Student: The target is a DUF5678 domain-containing protein from the Patescibacteria group, possibly just one domain of it, and the binder is a 124-residue nanobody.

Target sequence: MRMAIDWTNILKKYKGLWVALLDDQKTVVGSGMSLVKALEQARKKGYENPIMMKVPTKVLPYIGGFCV

Starting nanobody: QVQLVESGGGLVQAGDSLRLACAASGILSSLVEMGWFRQAPGKEREYIARIYGEGDTTYYADSVKGRYTISRDNAKNTAYLQMNSLKPEDTANYYCAALLLVGPGILYQLRYYWGQGTQVTVSS

Modelled complex:
């Protein structure tokens, strides 16, 4: 079963950044211009191995396969 | 497949120095960090040093800060741990770790790969 997750606010707020997410894939616990900066913020909050996402810099048509 | 081979452990006296090396091989294109963890008998595994990215961002546990220095040779995919002013409480198995970014799409998981460990014993 596939669960849909609404990333609209993440895509707007963190455009062009790396973000660190909890396992729910929507709670942001770190962000930064580099993967390392985002990961460090998450780890300072006690989240050792978060999910990592590179947020796009441009708004693209949003279809399930991303930019397909 | 990632493989990590540690070297440089041994028996030393309090106050001595040791240098550990960890050579990483396999598919490393998504390597995020290399680091060192240790586990003393009857204790939980403790991370002690990490080096990220191009090798200029480091982290040390308070228990070793000022005495240990982590470095990385990116051409050789090798991390080094210089351990100075060693104490008997530094006695442990030392494990090299490599953290890789894995997964399809835009969401990535972080996955550790571990070496077999190398024993460091510090006598008084």
């Amino acid at each position: 079963m596939r669960m849909a997750i609404d990333w609209t606010n993440i895509l707007k707020k963190y455009k062009g950044l790396w973000v660190a997410l909890l396992d729910d894939q929507k709670t942001v616990v770190g962000s930064g211009m580099s993967l390392v900066k985002a990961l460090e913020q998450a780890r300072k909050k006690g989240y050792e191995n978060p999910i990592m996402m590179k947020v796009p810099t441009k708004v693209l048509p949003y279809i399930g396969g991303f930019c397909v | 497949q990632v493989q990590l081979v540690e070297s440089g452990g041994g028996l030393v006296q309090a106050g001595d120095s040791l240098r550990l090396a960890c050579a990483a091989s396999g598919i490393l294109s998504s390597l995020v960090e290399m680091g060192w963890f240790r586990q003393a008998p009857g204790k939980e595994r403790e991370y002690i040093a990490r080096i990220y990215g191009e090798g200029d961002t480091t982290y040390y546990a308070d228990s070793v800060k000022g005495r240990y220095t982590i470095s990385r040779d990116n051409a050789k995919n090798t991390a080094y741990l210089q351990m100075n002013s060693l104490k008997p409480e530094d006695t442990a198995n030392y494990y090299c770790a490599a953290l890789l970014l894995v997964g399809p799409g835009i969401l990535y998981q972080l996955r550790y790969y571990w070496g077999q460990g190398t024993q460091v014993t510090v006598s008084s």

How does the starting design sit?

Tutor: All the structures and binding outcomes here are computed, and none is measured. Numbering runs sequentially along each chain, without an antibody scheme.

The binder's CDR3 lays Leu101, Ile106, Leu107, Tyr108 and Leu110 over a largely hydrophobic target surface that includes Trp7, Trp18, Leu35, Leu39, Ile51, Met52 and Met53. Tyr108 also makes a backbone hydrogen bond with the target's Met52.

CDR1 and CDR2 face a target helix. The binder's Val32 rests on Leu35, and its Tyr52 on Val36 and Glu40. The target's Arg43 forms a salt bridge with the binder's Glu33 and hydrogen bonds with its Tyr52 and Tyr112, while the binder's Arg50 pairs with the target's Glu48.

Student: What does G53V do in CDR2?

Tutor: It scores above the starting design and is carried forward. Gly53 only grazes the target's Val36, and valine has no consistent target contact, so the contacts don't explain the gain. Valine may stiffen the loop.

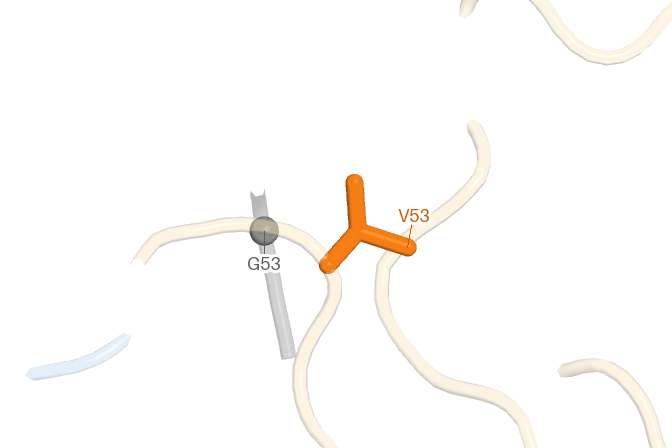
The G53V swap, with no target residue near enough to draw; close-ups show the old side chain in gray, the new in orange and target residues in blue. Only one of the repeated predictions is pictured each time, with dashes for its possible hydrogen bonds; some don't hold up in repeat predictions, and the text doesn't count them.

Student: And Y52S, next door?

Tutor: The modelled interaction gets weaker, so Tyr52 stays. Serine still touches the target's Val36 but loses the packing on Glu40 and the hydrogen bond to Arg43, probably because it is too short. The binder's Glu33 also ends up near the like-charged Glu40.

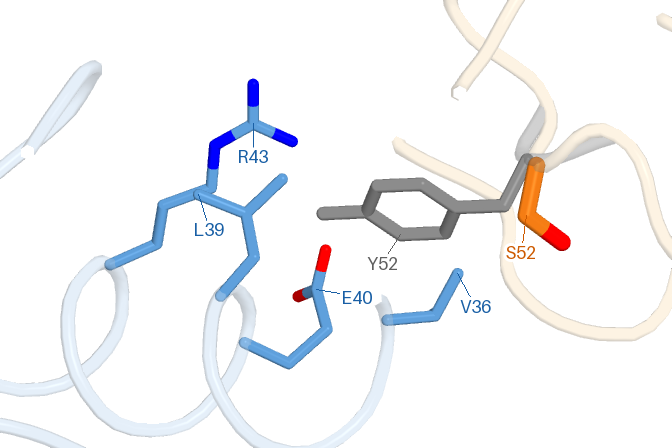
Y52S beside the target's Val36, Leu39, Glu40 and Arg43.

Student: What about R50D+E54M?

Tutor: That mutant scores far below the best design so far. The binder's Arg50 lies against the target's Arg43, despite their shared charge, and bridges to Glu48, while its Glu54 rests on Val36. The mutant cannot be placed reliably, so there are no new contacts to read. Aspartate might repel Glu48, but either swap could be responsible.

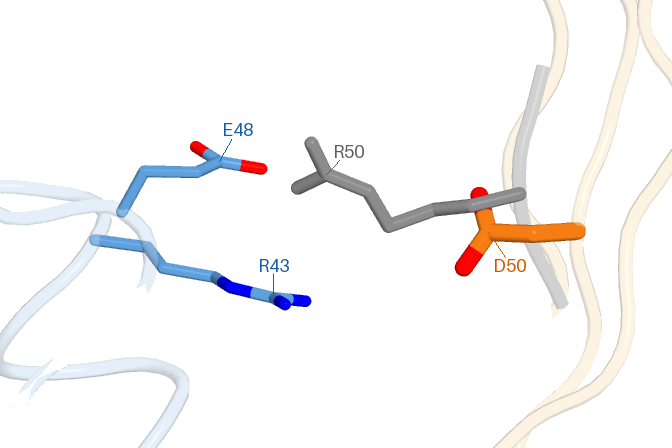
R50D with the target's Arg43 and Glu48.

Student: How does L99D+L107F fare in CDR3?

Tutor: It is predicted to be very damaging. Leu99 only skims the target's Arg43 and Asn49, whereas aspartate forms a salt bridge with Arg43. Phe107 keeps leucine's contacts with the target's Trp7, Ile51 and Met53, trading Gln25 for Leu21. Meanwhile the binder's Leu110 comes off Met52. Disturbed packing may outweigh the new charge pair, though the swaps can't be separated.

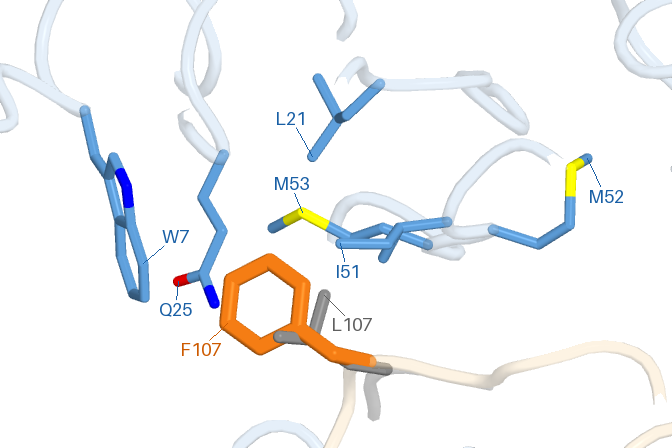
L107F among the target's Trp7, Leu21, Gln25, Ile51, Met52 and Met53.

Student: What happens with G55N in CDR2?

Tutor: The modelled interaction gets stronger, and Asn55 joins Val53 in the best design so far. Glycine has no lasting target contact, and asparagine just brushes Val36. However, the binder's Glu54 gains a hydrogen bond to the target's Ser34, and its Tyr59 gains one to Glu40. The benefit may come from repositioning the loop.

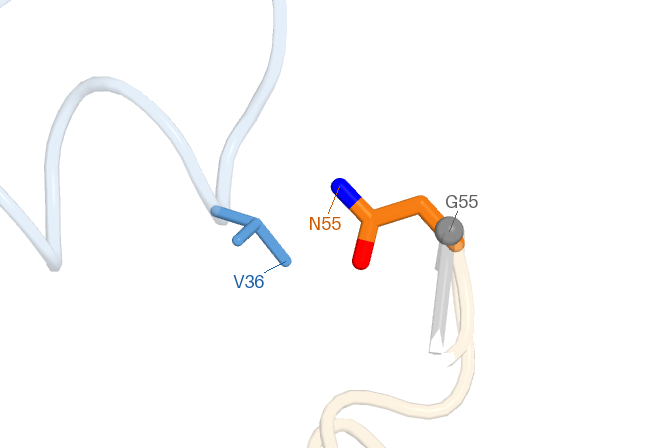
G55N near the target's Val36.

Student: And L99F?

Tutor: It scores far below the best design so far. Leucine lightly touches the target's Leu39, Arg43 and Asn49, and phenylalanine only the last two. The binder's Arg50 and Tyr52 gain polar contacts with Glu40, but its Tyr59 loses that partner, and its Leu110 leaves Asn49 and Met52. Both mutants that replace Leu99 pull Leu110 off Met52, suggesting that Leu99 supports the CDR3 packing.

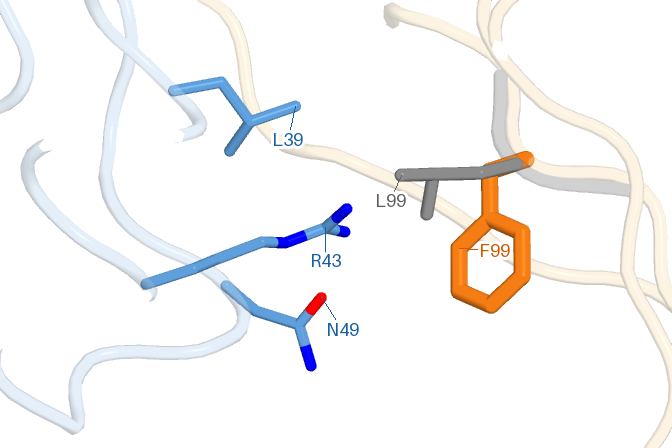
L99F with the target's Leu39, Arg43 and Asn49.

Student: What does Y52V give?

Tutor: A weaker modelled interaction. Like serine, valine keeps the target's Val36 but gives up tyrosine's contacts with Glu40 and Arg43. The binder's Glu54 also loses its bond to Ser34. Since polar and nonpolar small residues both fall short, the position seems to need tyrosine's reach.

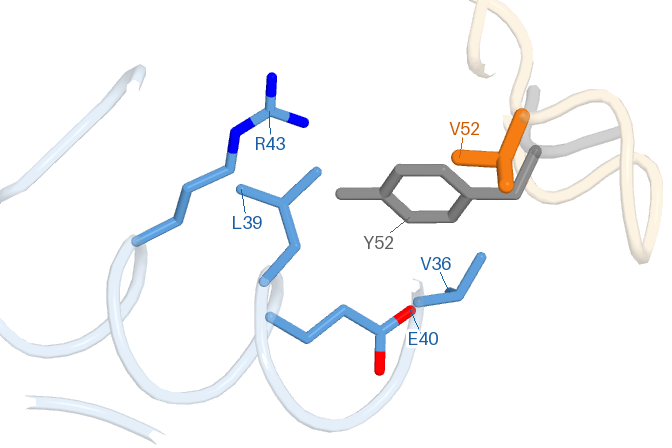
Y52V facing the target's Val36, Leu39, Glu40 and Arg43.

Student: How about R50K?

Tutor: It is predicted to be tolerated, with no clear gain, so Arg50 stays. Lysine remains near the target's Arg43 but bridges to Glu40 in place of Glu48, and the binder's Tyr52 adds a hydrogen bond to Glu40. Apparently either glutamate can partner a positive charge here.

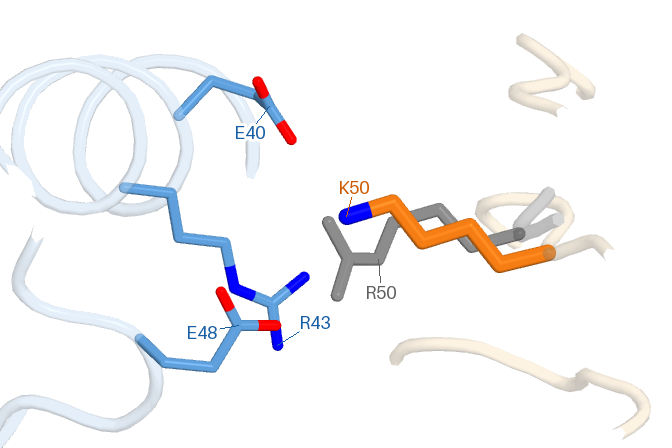
R50K with the target's Glu40, Arg43 and Glu48.

Student: What comes of P104E+Y108F in CDR3?

Tutor: The pair is predicted to be advantageous, and both swaps are carried forward. Neither residue at 104 holds a target contact. Phe108 keeps tyrosine's packing on the target's Trp18 and Met52 and its backbone bond to Met52, so the hydroxyl looks dispensable. The binder's Ile106 gains a backbone hydrogen bond with Lys54, while its Leu107 lets go of Gln25 and Ile51. Better backbone pairing may explain the gain, but neither swap can take the credit alone.

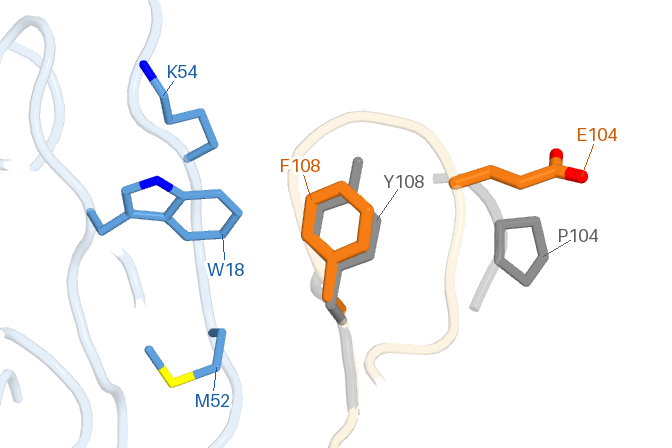
P104E+Y108F with the target's Trp18, Met52 and Lys54.

Student: And L101R?

Tutor: It scores below the best design so far. Leucine nestles against the target's Trp18, Leu35 and Met52, and arginine misses Met52. The binder's Tyr112 gains a hydrogen bond to Arg43, but its Leu110 loses Asn49. A charge probably suits this greasy patch poorly.

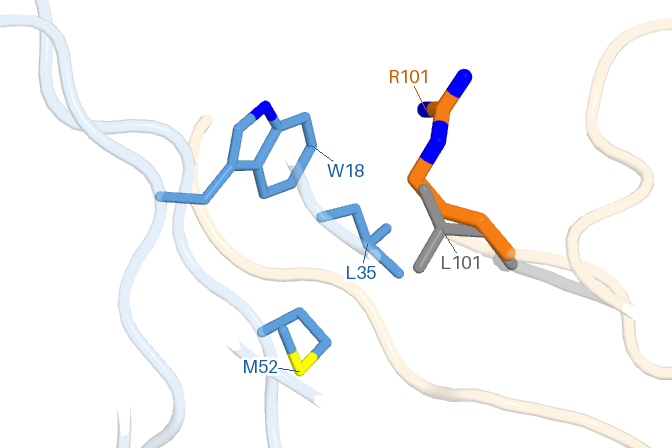
L101R against the target's Trp18, Leu35 and Met52.

Student: What does Y59F do in CDR2?

Tutor: The modelled interaction is essentially unchanged, and Tyr59 stays. Phenylalanine still leans on the target's Glu40 but cannot hydrogen-bond to it. The binder's Tyr52 picks up such a bond, which may compensate.

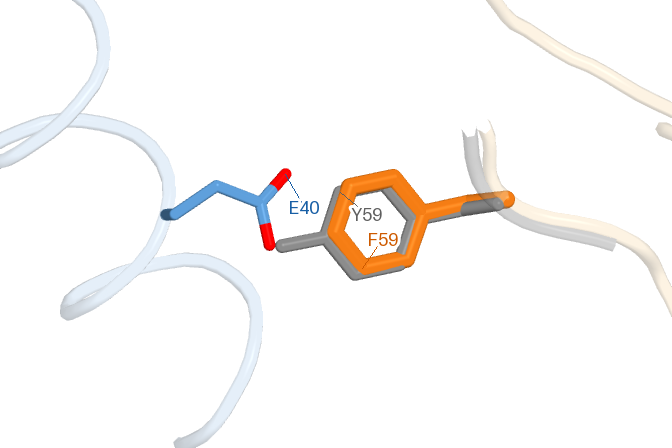
Y59F beside the target's Glu40.

Student: How does L110N turn out?

Tutor: The modelled interaction gets much weaker. Leucine spans the target's Leu39, Asn49 and Met52. Asparagine keeps Asn49 and hydrogen-bonds to the backbone of Pro50, but loses both hydrophobic partners. That bond seems a poor exchange for burying nonpolar surface.

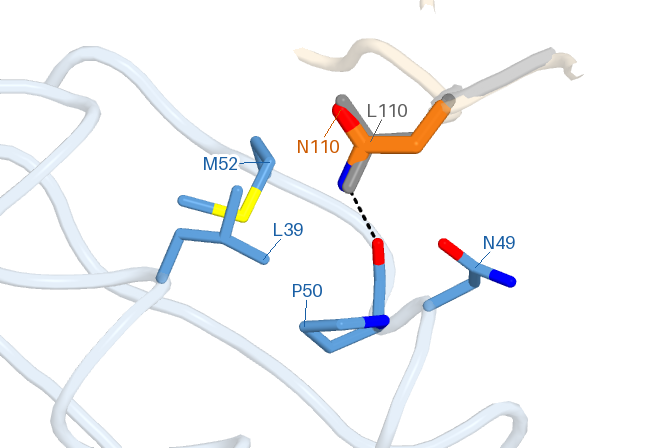
L110N with the target's Leu39, Asn49, Pro50 and Met52.

Student: And F108K+L110P?

Tutor: This mutant is predicted to be damaging. Lys108 keeps the backbone bond to the target's Met52 but loses the ring's packing on Trp18 and Met52. Pro110 touches Asn49 and Pro50, leaving Leu39 and Met52. Contacts around the target's Glu40 reshuffle, and the binder's Ile106 loses its backbone bond to Lys54. Lost hydrophobic cover is a plausible cause, though each swap's share is unknown.

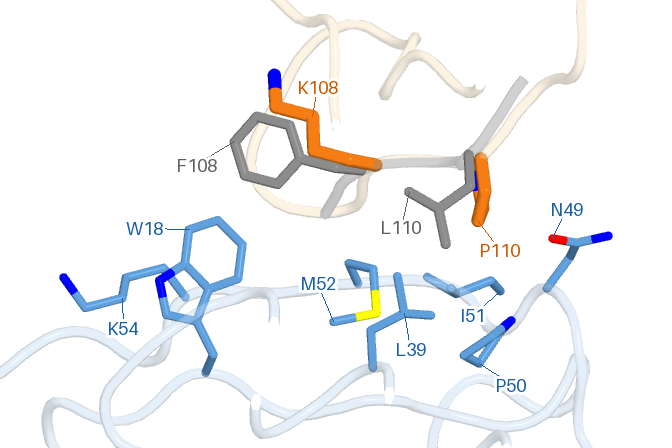
F108K+L110P with target residues including Trp18, Leu39, Asn49, Pro50 and Met52.

Student: What about N55Y+L107I?

Tutor: It scores level with the best design so far and is not kept. Tyr55 loses asparagine's faint touch on the target's Val36. Ile107 retains leucine's packing on Trp7 and Met53 and adds Ile51. Both swaps may be neutral, or their effects may cancel.

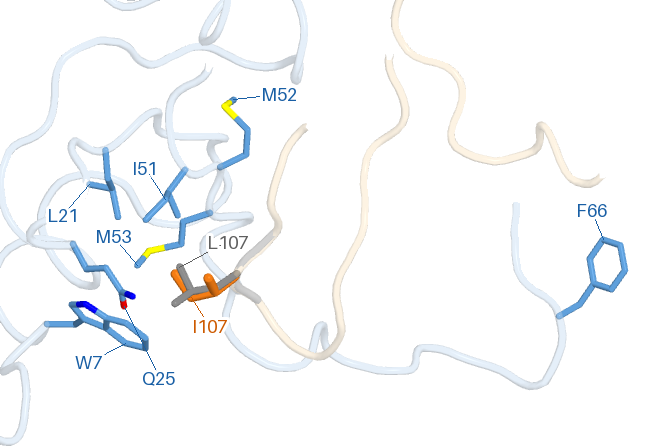
L107I among target residues including Trp7, Ile51 and Met53.

Student: What is the outcome of T57R in CDR2?

Tutor: It is predicted to be tolerated but no better, so Thr57 stays. Threonine hardly reaches the target's Glu40, while arginine lies against it and forms a salt bridge. The cost of shedding water and immobilizing a long side chain may offset that attraction.

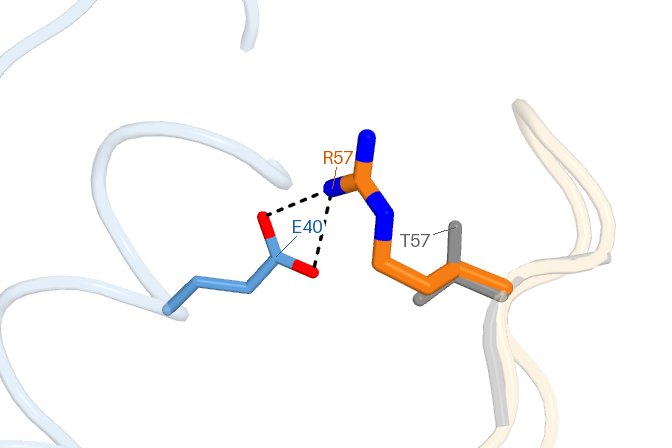
T57R next to the target's Glu40.

Student: And V32P+R50D?

Tutor: It scores far below the best design so far. In CDR1, proline rests on the target's Leu35 just as valine does. Asp50 has no stable target contact, forfeiting arginine's packing on Arg43 and bridge to Glu48, though the binder's Tyr112 gains a bond to Arg43. Both mutants containing R50D fall sharply, which casts suspicion on it, but it never appears alone, and proline could strain CDR1.

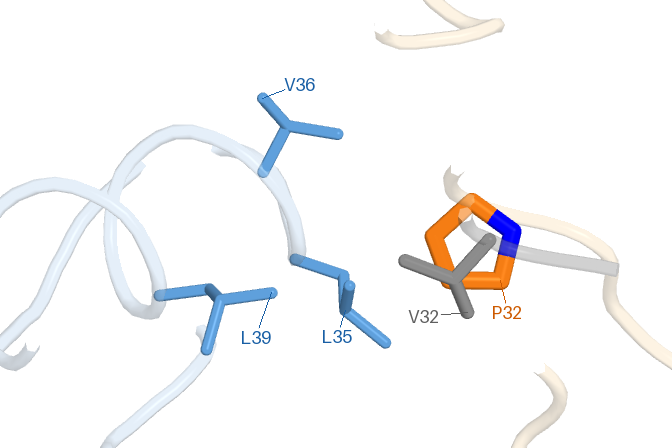
V32P with the target's Leu35, Val36 and Leu39.

Student: Which design is best overall?

Tutor: The one carrying G53V+G55N+P104E+Y108F. It scores far above the start, and its interface is predicted with confidence.

Final nanobody: QVQLVESGGGLVQAGDSLRLACAASGILSSLVEMGWFRQAPGKEREYIARIYVENDTTYYADSVKGRYTISRDNAKNTAYLQMNSLKPEDTANYYCAALLLVGEGILFQLRYYWGQGTQVTVSS

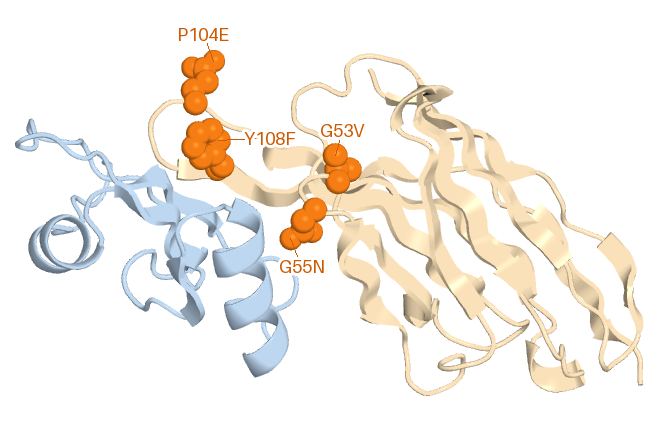
The final complex, with the target in pale blue, the binder in pale orange and side chains that differ from the start as orange spheres.

Student: So what does this target want from a binder?

Tutor: The predictions favor hydrophobic CDR3 side chains: Leu101, Phe108 and Leu110 around the target's Met52, and Ile106 and Leu107 over its Trp7 and Met53. Backbone hydrogen bonds to the target's Met52 and Lys54 accompany that packing, and the binder's Leu99 seems to support it.

Facing the target's helix, they favor a tyrosine at binder position 52 and a positive charge at 50, with Val53 and Asn55 probably helping through loop shape. Binder positions 57 and 59 appear more forgiving.

They argue against shrinking Tyr52, enlarging Leu99 or putting polar side chains at 101 and 110, and less directly against lysine at 108 or aspartate at 50 or 99. An added salt bridge or hydrogen bond does not by itself promise stronger predicted binding, especially when hydrophobic packing is lost.